Q: The target is a Campylobacter nuclease, with this sequence: MLKLLIFASLLFACAFADYEAKVVKISDGDTIKVLTTDKQEIKIRLHGIDAPEKKQPFSRLCKQALDDKIAGKIVTVAGDKKDKYQRTIAKIFLDGEDVNKFMVKNGYAWAFRKYSKEYANDEAYARDAKLGLWQEDSPTPPWDFRKKRRN

The starting minibinder is: PQEEIEIVRMHIRMLRRFMKRARKKIQNLTEVLEESADELTEEERQELEEMRREYQIMLMLMQILERLHQMVLAELQAQQ

Modelled complex:
Amino acid sequence: MLKLLIFASLLFACAFADYEAKVVKISDGDTIKVLTTDKQEIKIRLHGIDAPEKKQPFSRLCKQALDDKIAGKIVTVAGDKKDKYQRTIAKIFLDGEDVNKFMVKNGYAWAFRKYSKEYANDEAYARDAKLGLWQEDSPTPPWDFRKKRRN
Amino acid sequence: PQEEIEIVRMHIRMLRRFMKRARKKIQNLTEVLEESADELTEEERQELEEMRREYQIMLMLMQILERLHQMVLAELQAQQ
């Protein structure tokens, strides 16, 4: 009984525990690729934030900020669910710092309120301090930019 | 022995941490489904509901495991 219970709880730890991985590519301000210790490449979509699209103003600024922060570093990946594009939806931590929060609080991404209110206050801070994106009065959010392109 | 008791306690604490995470994710998904209903496509809504269901199942399994660990802990403590 005891050995079976310990084994079962360890399977949950393996399935749901945070893990470390090396950042090997920054695709844009909310999408990266990491390499795990067992040599698997995983595409990560940063949970709860939405960065400018590749053809959108500020795209390079926001991508560069994420690159400067985490490129080539070992990060902790907290997330286990994949979206329909096979990206793991996750929070990323560098030395205990929430990188998703860093991106929003410094004005490099929107809080993606449609999916999470977690970073809404961080966006409000960045707007009030006119950081990054918020140096412009009315930057178009990525979800509106995607809509215009599709029409 | 005492070593087995400490191992069981450690696993109970681990399960409680994972249950707390699952409850938070369920809460956040529920808030999105209620507060963003008008902004979600049917496909997006189904995706979020499936994620919530998966966390609900995981939470239920972890609750069962914690209870079983508590029963084993009580048996081990009774042997002292």
């Amino acid at each position: 009984m005891l050995k079976l219970l310990i084994f079962a709880s360890l399977l949950f730890a393996c399935a749901f525990a945070d893990y470390e991985a090396k950042v090997v590519k920054i695709s844009d301000g909310d999408t990266i690729k990491v390499l795990t210790t067992d040599k698997q490449e995983i595409k990560i979509r940063l949970h709860g934030i939405d960065a400018p699209e590749k053809k959108q103003p500020f795209s390079r600024l926001c991508k560069q900020a994420l690159d400067d922060k985490i490129a080539g570093k070992i990060v902790t990946v907290a997330g286990d669910k994949k979206d329909k594009y096979q990206r793991t939806i996750a929070k990323i931590f560098l030395d205990g710092e929430d990188v998703n929060k860093f991106m929003v609080k410094n004005g490099y991404a929107w809080a993606f309120r449609k999916y999470s209110k977690e970073y809404a206050n961080d966006e409000a801070y960045a707007r009030d301090a006119k950081l990054g994106l918020w140096q412009e009065d009315s930057p178009t959010p990525p979800w509106d930019f995607r809509k215009k392109r599709r029409n | 022995p005492q070593e087995e008791i400490e191992i069981v306690r450690m696993h109970i604490r681990m399960l409680r941490r994972f249950m707390k995470r699952a409850r938070k994710k369920i809460q956040n998904l529920t808030e999105v489904l209620e507060e963003s209903a008008d902004e979600l496509t049917e496909e997006e809504r189904q995706e979020l509901e499936e994620m919530r269901r998966e966390y609900q199942i995981m939470l239920m399994l972890m609750q069962i495991l914690e209870r079983l660990h508590q029963m084993v802990l009580a048996e081990l403590q009774a042997q002292q």

All structures and binding outcomes here are computer predictions, not measurements.

Binder L65, in helix 2, rests against target A8 and F12. Does L65K make the predicted association less stable?

A: Yes, far less stable, so the starting design remains the reference. The variant has no reliable modelled placement on the target. Leucine covers a nonpolar patch of the target's N-terminal helix, where burying a charged lysine is probably costly.

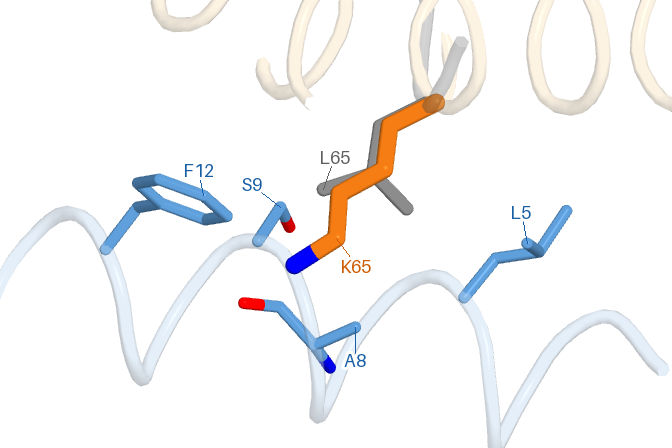
L65K overlaid on the reference pose, with the old side chain gray, the new one orange, and target L5, A8, S9 and F12 blue. Throughout, dashed lines are the polar contacts of just the one model drawn; a bond that most other predictions lack is treated as absent in the text.

Q: Binder K24, in helix 1, has no consistent target contact. If we introduce K24E, should we expect improvement?

A: No, expect no meaningful change, and K24 stays. Glutamate finds no partner either, which may be why reversing the charge matters little. Elsewhere, binder F18 gains contact with target F12, and binder A22 and M62 with target F16, without evident benefit.

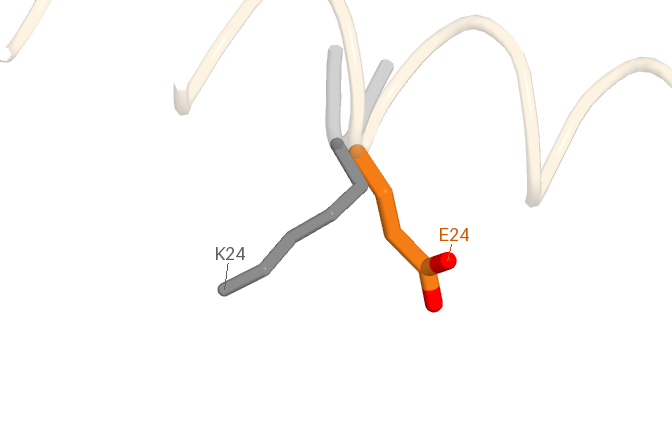
K24E, with no target residue near enough to draw.

Q: Binder E4, early in helix 1, touches target L2. Does E4D make it bind better?

A: No, predicted binding stays about the same, so the reference stands. Aspartate keeps the charge and still reaches target L2, suggesting that glutamate's extra length is unnecessary.

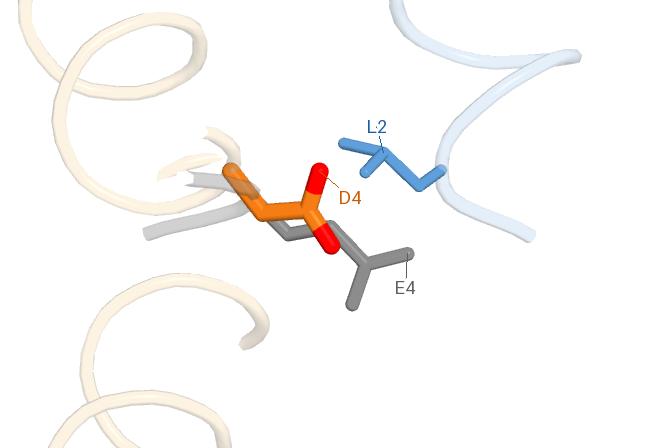
E4D beside target L2.

Q: Binder M62, in helix 2, lies against target F12. Rate M62A: helps, hurts, or neutral?

A: It hurts badly in the prediction and is discarded. No dependable bound arrangement emerges. Alanine's single methyl group is probably too small to cover the aromatic ring, leaving a gap in the hydrophobic packing.

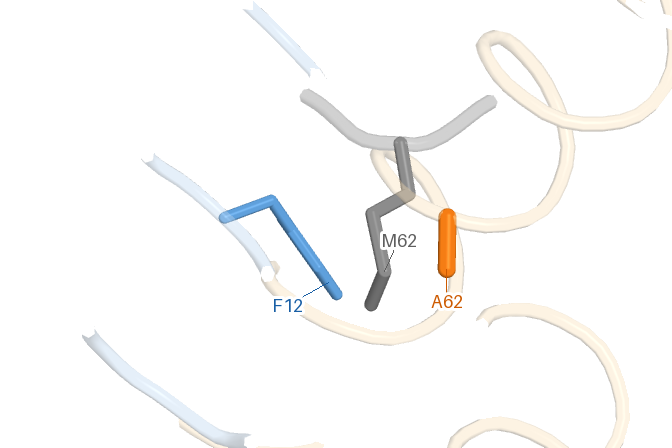
M62A with target F12.

Q: Binder E39, at the end of helix 1, makes a backbone hydrogen bond to target K114. Would you keep E39M or drop it?

A: Drop it; predicted binding suffers greatly, and the binder's position becomes uncertain. Methionine has the same backbone, so that bond alone doesn't explain the loss. Removing a negative charge near the target's lysine may contribute.

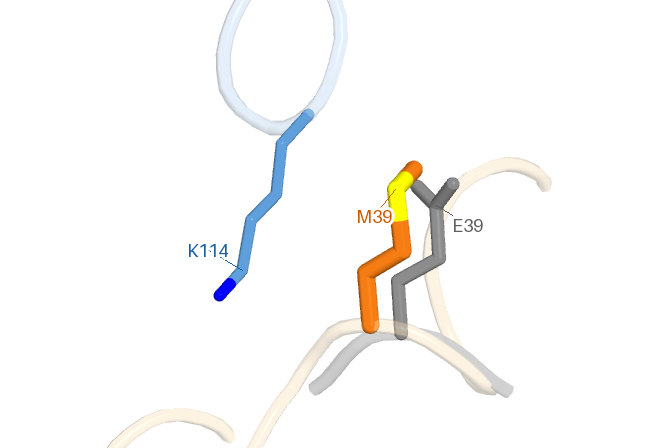
E39M superimposed on the reference pose near target K114.

Q: Binder E43, in helix 2, forms a salt bridge with target K84. Predict the consequence of E43R for target engagement.

A: Probably weaker engagement, so E43 stays. There is no trustworthy pose to inspect, but arginine puts a positive charge opposite a lysine in a target loop, likely turning attraction into repulsion.

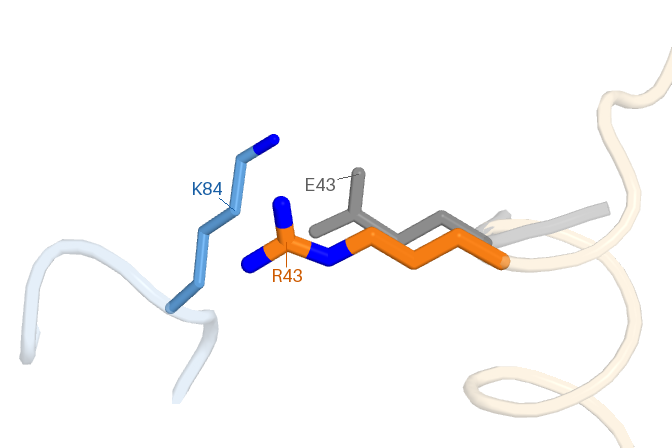
E43R overlaid on the reference pose beside target K84.

Q: Back at binder M62, which contacts target F12, does M62I make the association less stable?

A: No, computed stability is about the same, and the reference keeps methionine. Isoleucine still meets target F12, as binder F18 now does too. Taken with the alanine result, this suggests that the position needs hydrophobic bulk but accepts more than one shape.

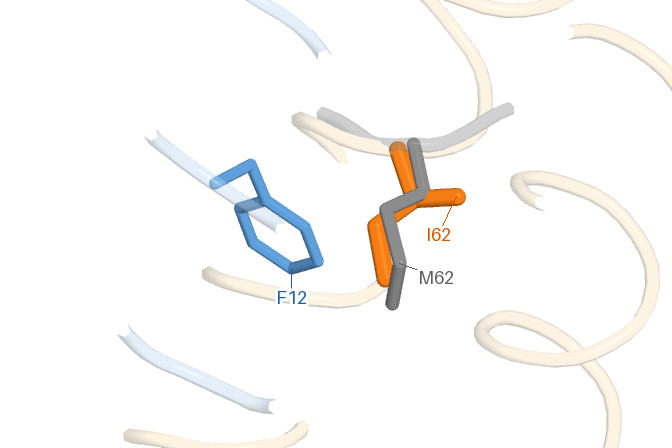
M62I next to target F12.

Q: Binder L61, in helix 2, also leans on target F12. With L61F, should we expect the binder to improve?

A: No, expect much the same binding, so leucine stays. The new phenylalanine contacts the same target residue. Pairing two aromatic rings apparently adds little to what leucine already provides.

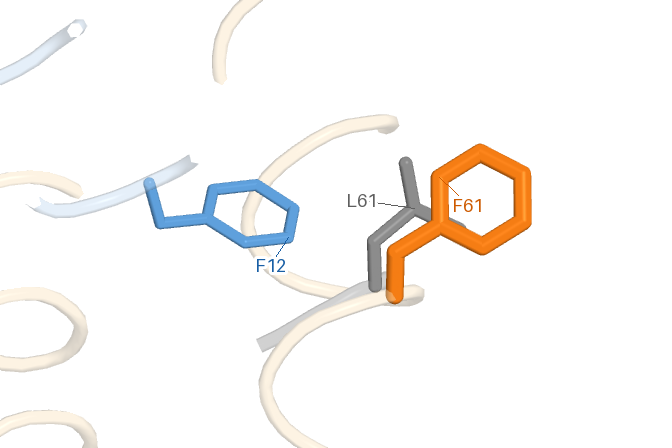
L61F alongside target F12.

Q: Binder E47, in helix 2, hydrogen-bonds to the backbone of target K84. Does E47H give better binding?

A: No, predicted binding hardly shifts, and the edit is not carried forward. Histidine only grazes target K82 and D83, while binder M51 picks up contact with target K81. Either the lost hydrogen bond matters little or the new packing offsets it.

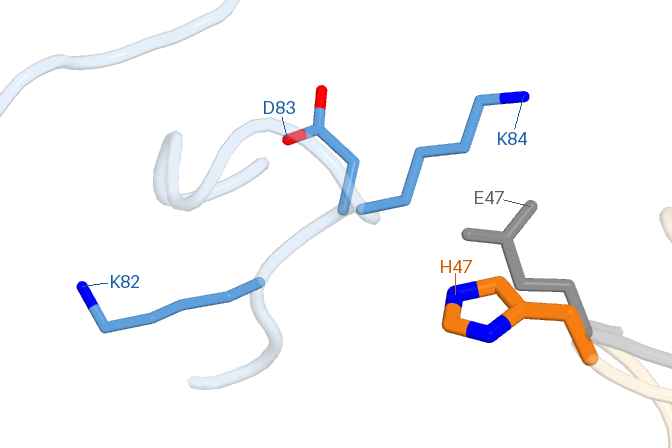
E47H with target K82, D83 and K84.

Q: Binder F18, within helix 1, sits against target A13 and A17. Does F18P help, hurt, or make no difference?

A: It is predicted to help, and this design becomes the reference. Proline nestles against target F12, A13 and F16. Binder M14 shifts from target S9 and A13 to L10, binder A22 meets target F16, and binder M51 meets target K81, while binder E4 loses target L2.

Proline usually disrupts helices, since it lacks a backbone amide hydrogen. Here its compact ring, or a bend it introduces, may let helix 1 settle better against the target.

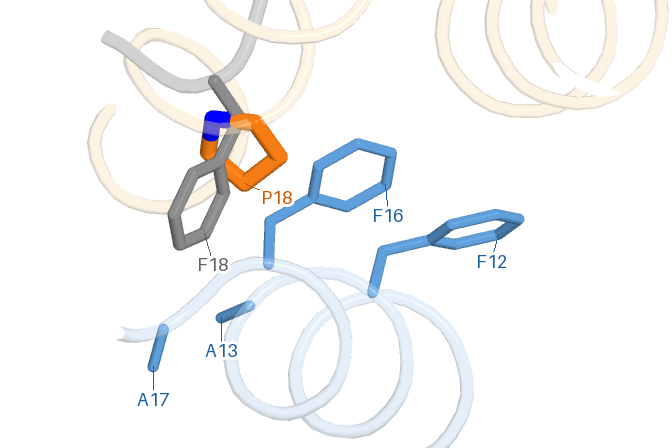
F18P among target F12, A13, F16 and A17.

Q: Binder S36, in helix 1, touches target K114 and hydrogen-bonds to its backbone. Would you keep the S36M variant or drop it?

A: Drop it; modelled binding falls below that of the F18P reference. Methionine contacts target R113 and K114 but gives up the hydrogen bond. Binder V32 gains target K114, while binder P18 loses target F12 and binder M51 loses target K81. A small hydroxyl seems to suit this loop better than nonpolar bulk.

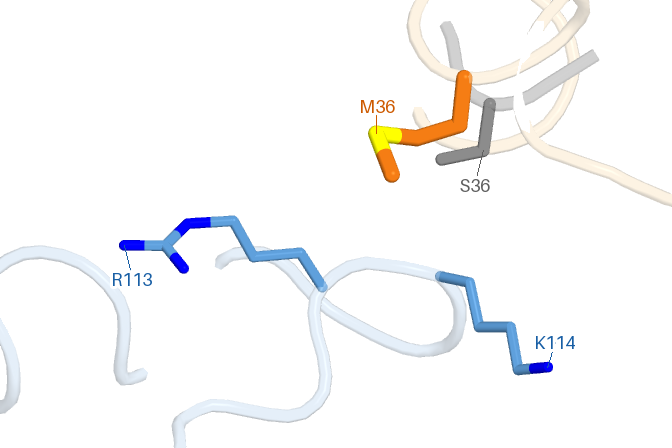
S36M beside target R113 and K114.

Q: Binder E44, in helix 2, has a salt bridge to target K114. What do you predict E44Q does to engagement?

A: Probably much weaker engagement, so glutamate stays. The variant finds no convincing docked position. Glutamine is nearly the same size and can still form hydrogen bonds, which points to the negative charge as the important feature.

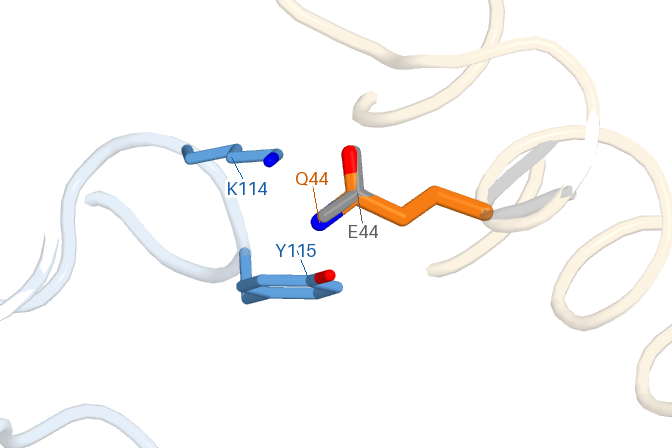
E44Q placed on the reference pose, with target K114 and Y115.

Q: Binder H69, late in helix 2, contacts target L5. Does H69K make the association less stable?

A: Yes, it is predicted to be far less stable, and the edit is set aside. The bound geometry is uncertain, but a flexible, charged lysine probably suits this greasy end of the target helix less well than histidine's mostly neutral ring.

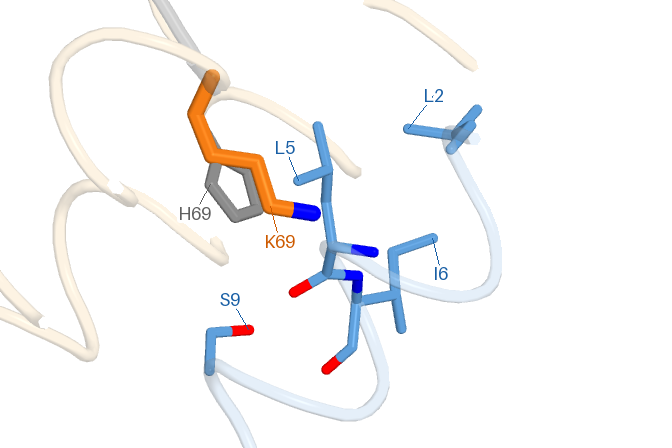
H69K overlaid on the reference pose near target L2, L5, I6 and S9.

Q: If we instead introduce H69F at that same contact with target L5, should we expect improvement?

A: Yes, improvement is expected, and H69F joins F18P in the reference. Phenylalanine retains target L5 and also reaches I6 and S9. A larger, nonpolar ring plausibly covers this surface more fully, which fits the order of phenylalanine, then histidine, then lysine.

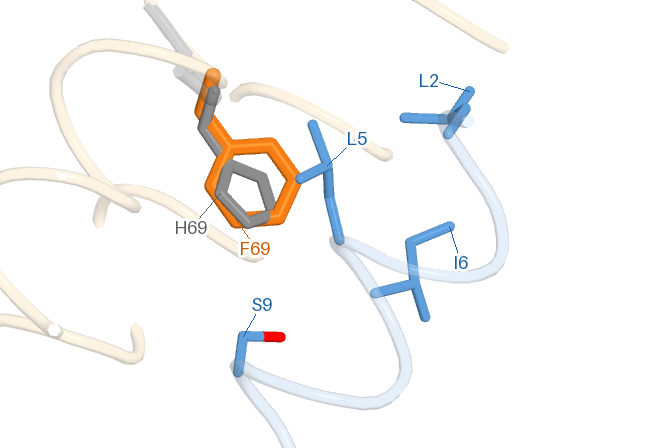
H69F with target L2, L5, I6 and S9.

Q: Binder E35, in helix 1, forms a salt bridge with target K117. Does E35D make it bind better?

A: No, computed binding stays about level, and E35 remains. Aspartate preserves the salt bridge and rests against the same lysine, though binder L40 loses touch with target K114. Either acid seems able to serve here.

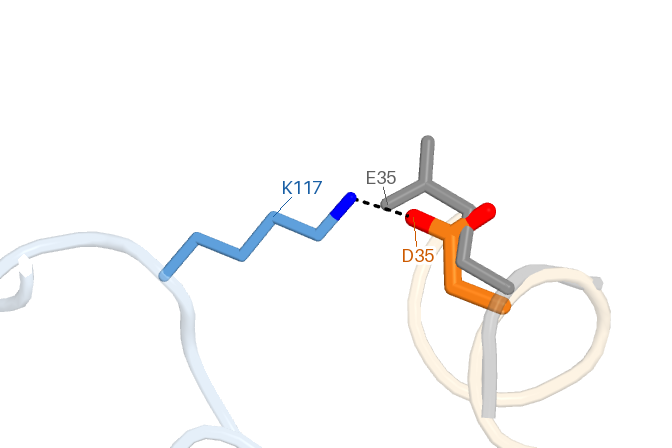
E35D next to target K117.

Q: Binder M14, in helix 1, now lies against target L10. How would you rate M14A: helpful, harmful, or neutral?

A: Neutral in the prediction, so the reference is unchanged. Alanine makes no lasting target contact, suggesting that methionine's packing here is dispensable. The same substitution at binder position 62 is very costly, so a contact alone doesn't show how much a residue matters.

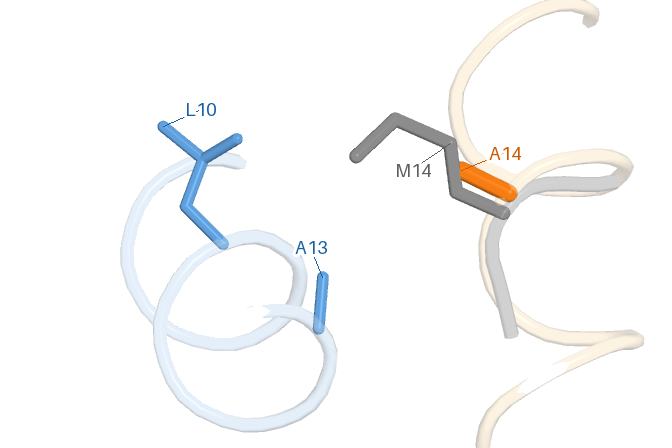
M14A with target L10 and A13.

Q: Binder K25, in helix 1, only brushes target D80. Predict the consequence of K25E for target engagement.

A: Probably stronger engagement, and the edit enters the reference. Glutamate forms a salt bridge with target K81, and binder R21 gains one with target D80. The reversal likely replaces repulsion between lysines with attraction, letting the binder complement both charges on this loop.

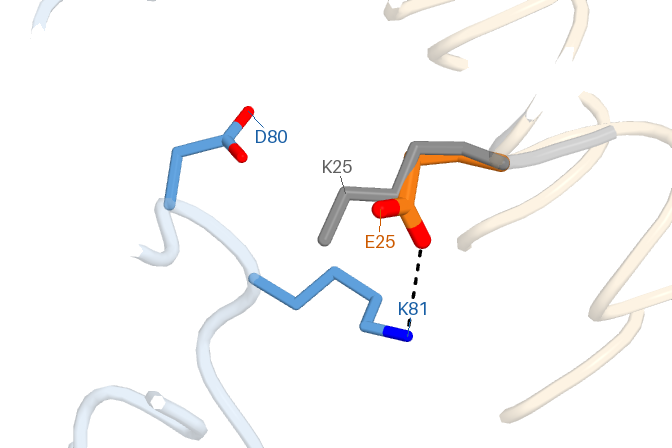
K25E beside target D80 and K81.

Q: Which design comes out best overall?

A: The one carrying F18P, H69F and K25E. It is predicted to bind far better than the start, with a confidently modelled interface. Its sequence is: PQEEIEIVRMHIRMLRRPMKRARKEIQNLTEVLEESADELTEEERQELEEMRREYQIMLMLMQILERLFQMVLAELQAQQ

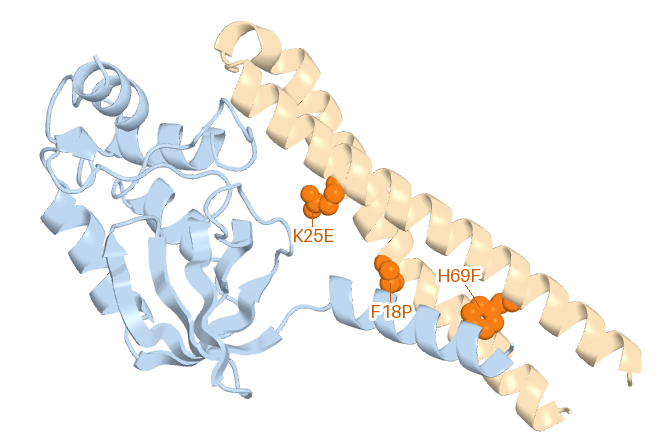
The whole final complex, with the target pale blue, the binder pale orange, and side chains that differ from the start as orange spheres.

Q: What does this target want from a binder?

A: The predictions favor a hydrophobic face along the target's N-terminal helix, from L2 to F16. On the binder, that means leucine at 65, a sizeable nonpolar residue such as methionine or isoleucine at 62, leucine or phenylalanine at 61, and phenylalanine at 69. Proline is preferred to phenylalanine at 18, though that may be particular to this scaffold. Binder H11, Y55 and M58 also line the interface, but no edit tests them.

Against the target's lysine-rich loops, the predictions favor acids: binder E25 for target K81, binder E43 for target K84, and binder E39 and E44 for target K114. They also favor a small hydrogen-bonding serine at binder position 36, and accept either acid at 35, opposite target K117. Binder positions 4, 14, 24 and 47 tolerate the edits tried.

The changes to avoid, as modelled, are lysine at 65 or 69, shrinking 62 to alanine, methionine's bulk at 36, and removing or reversing the negative charge at 39, 43 or 44.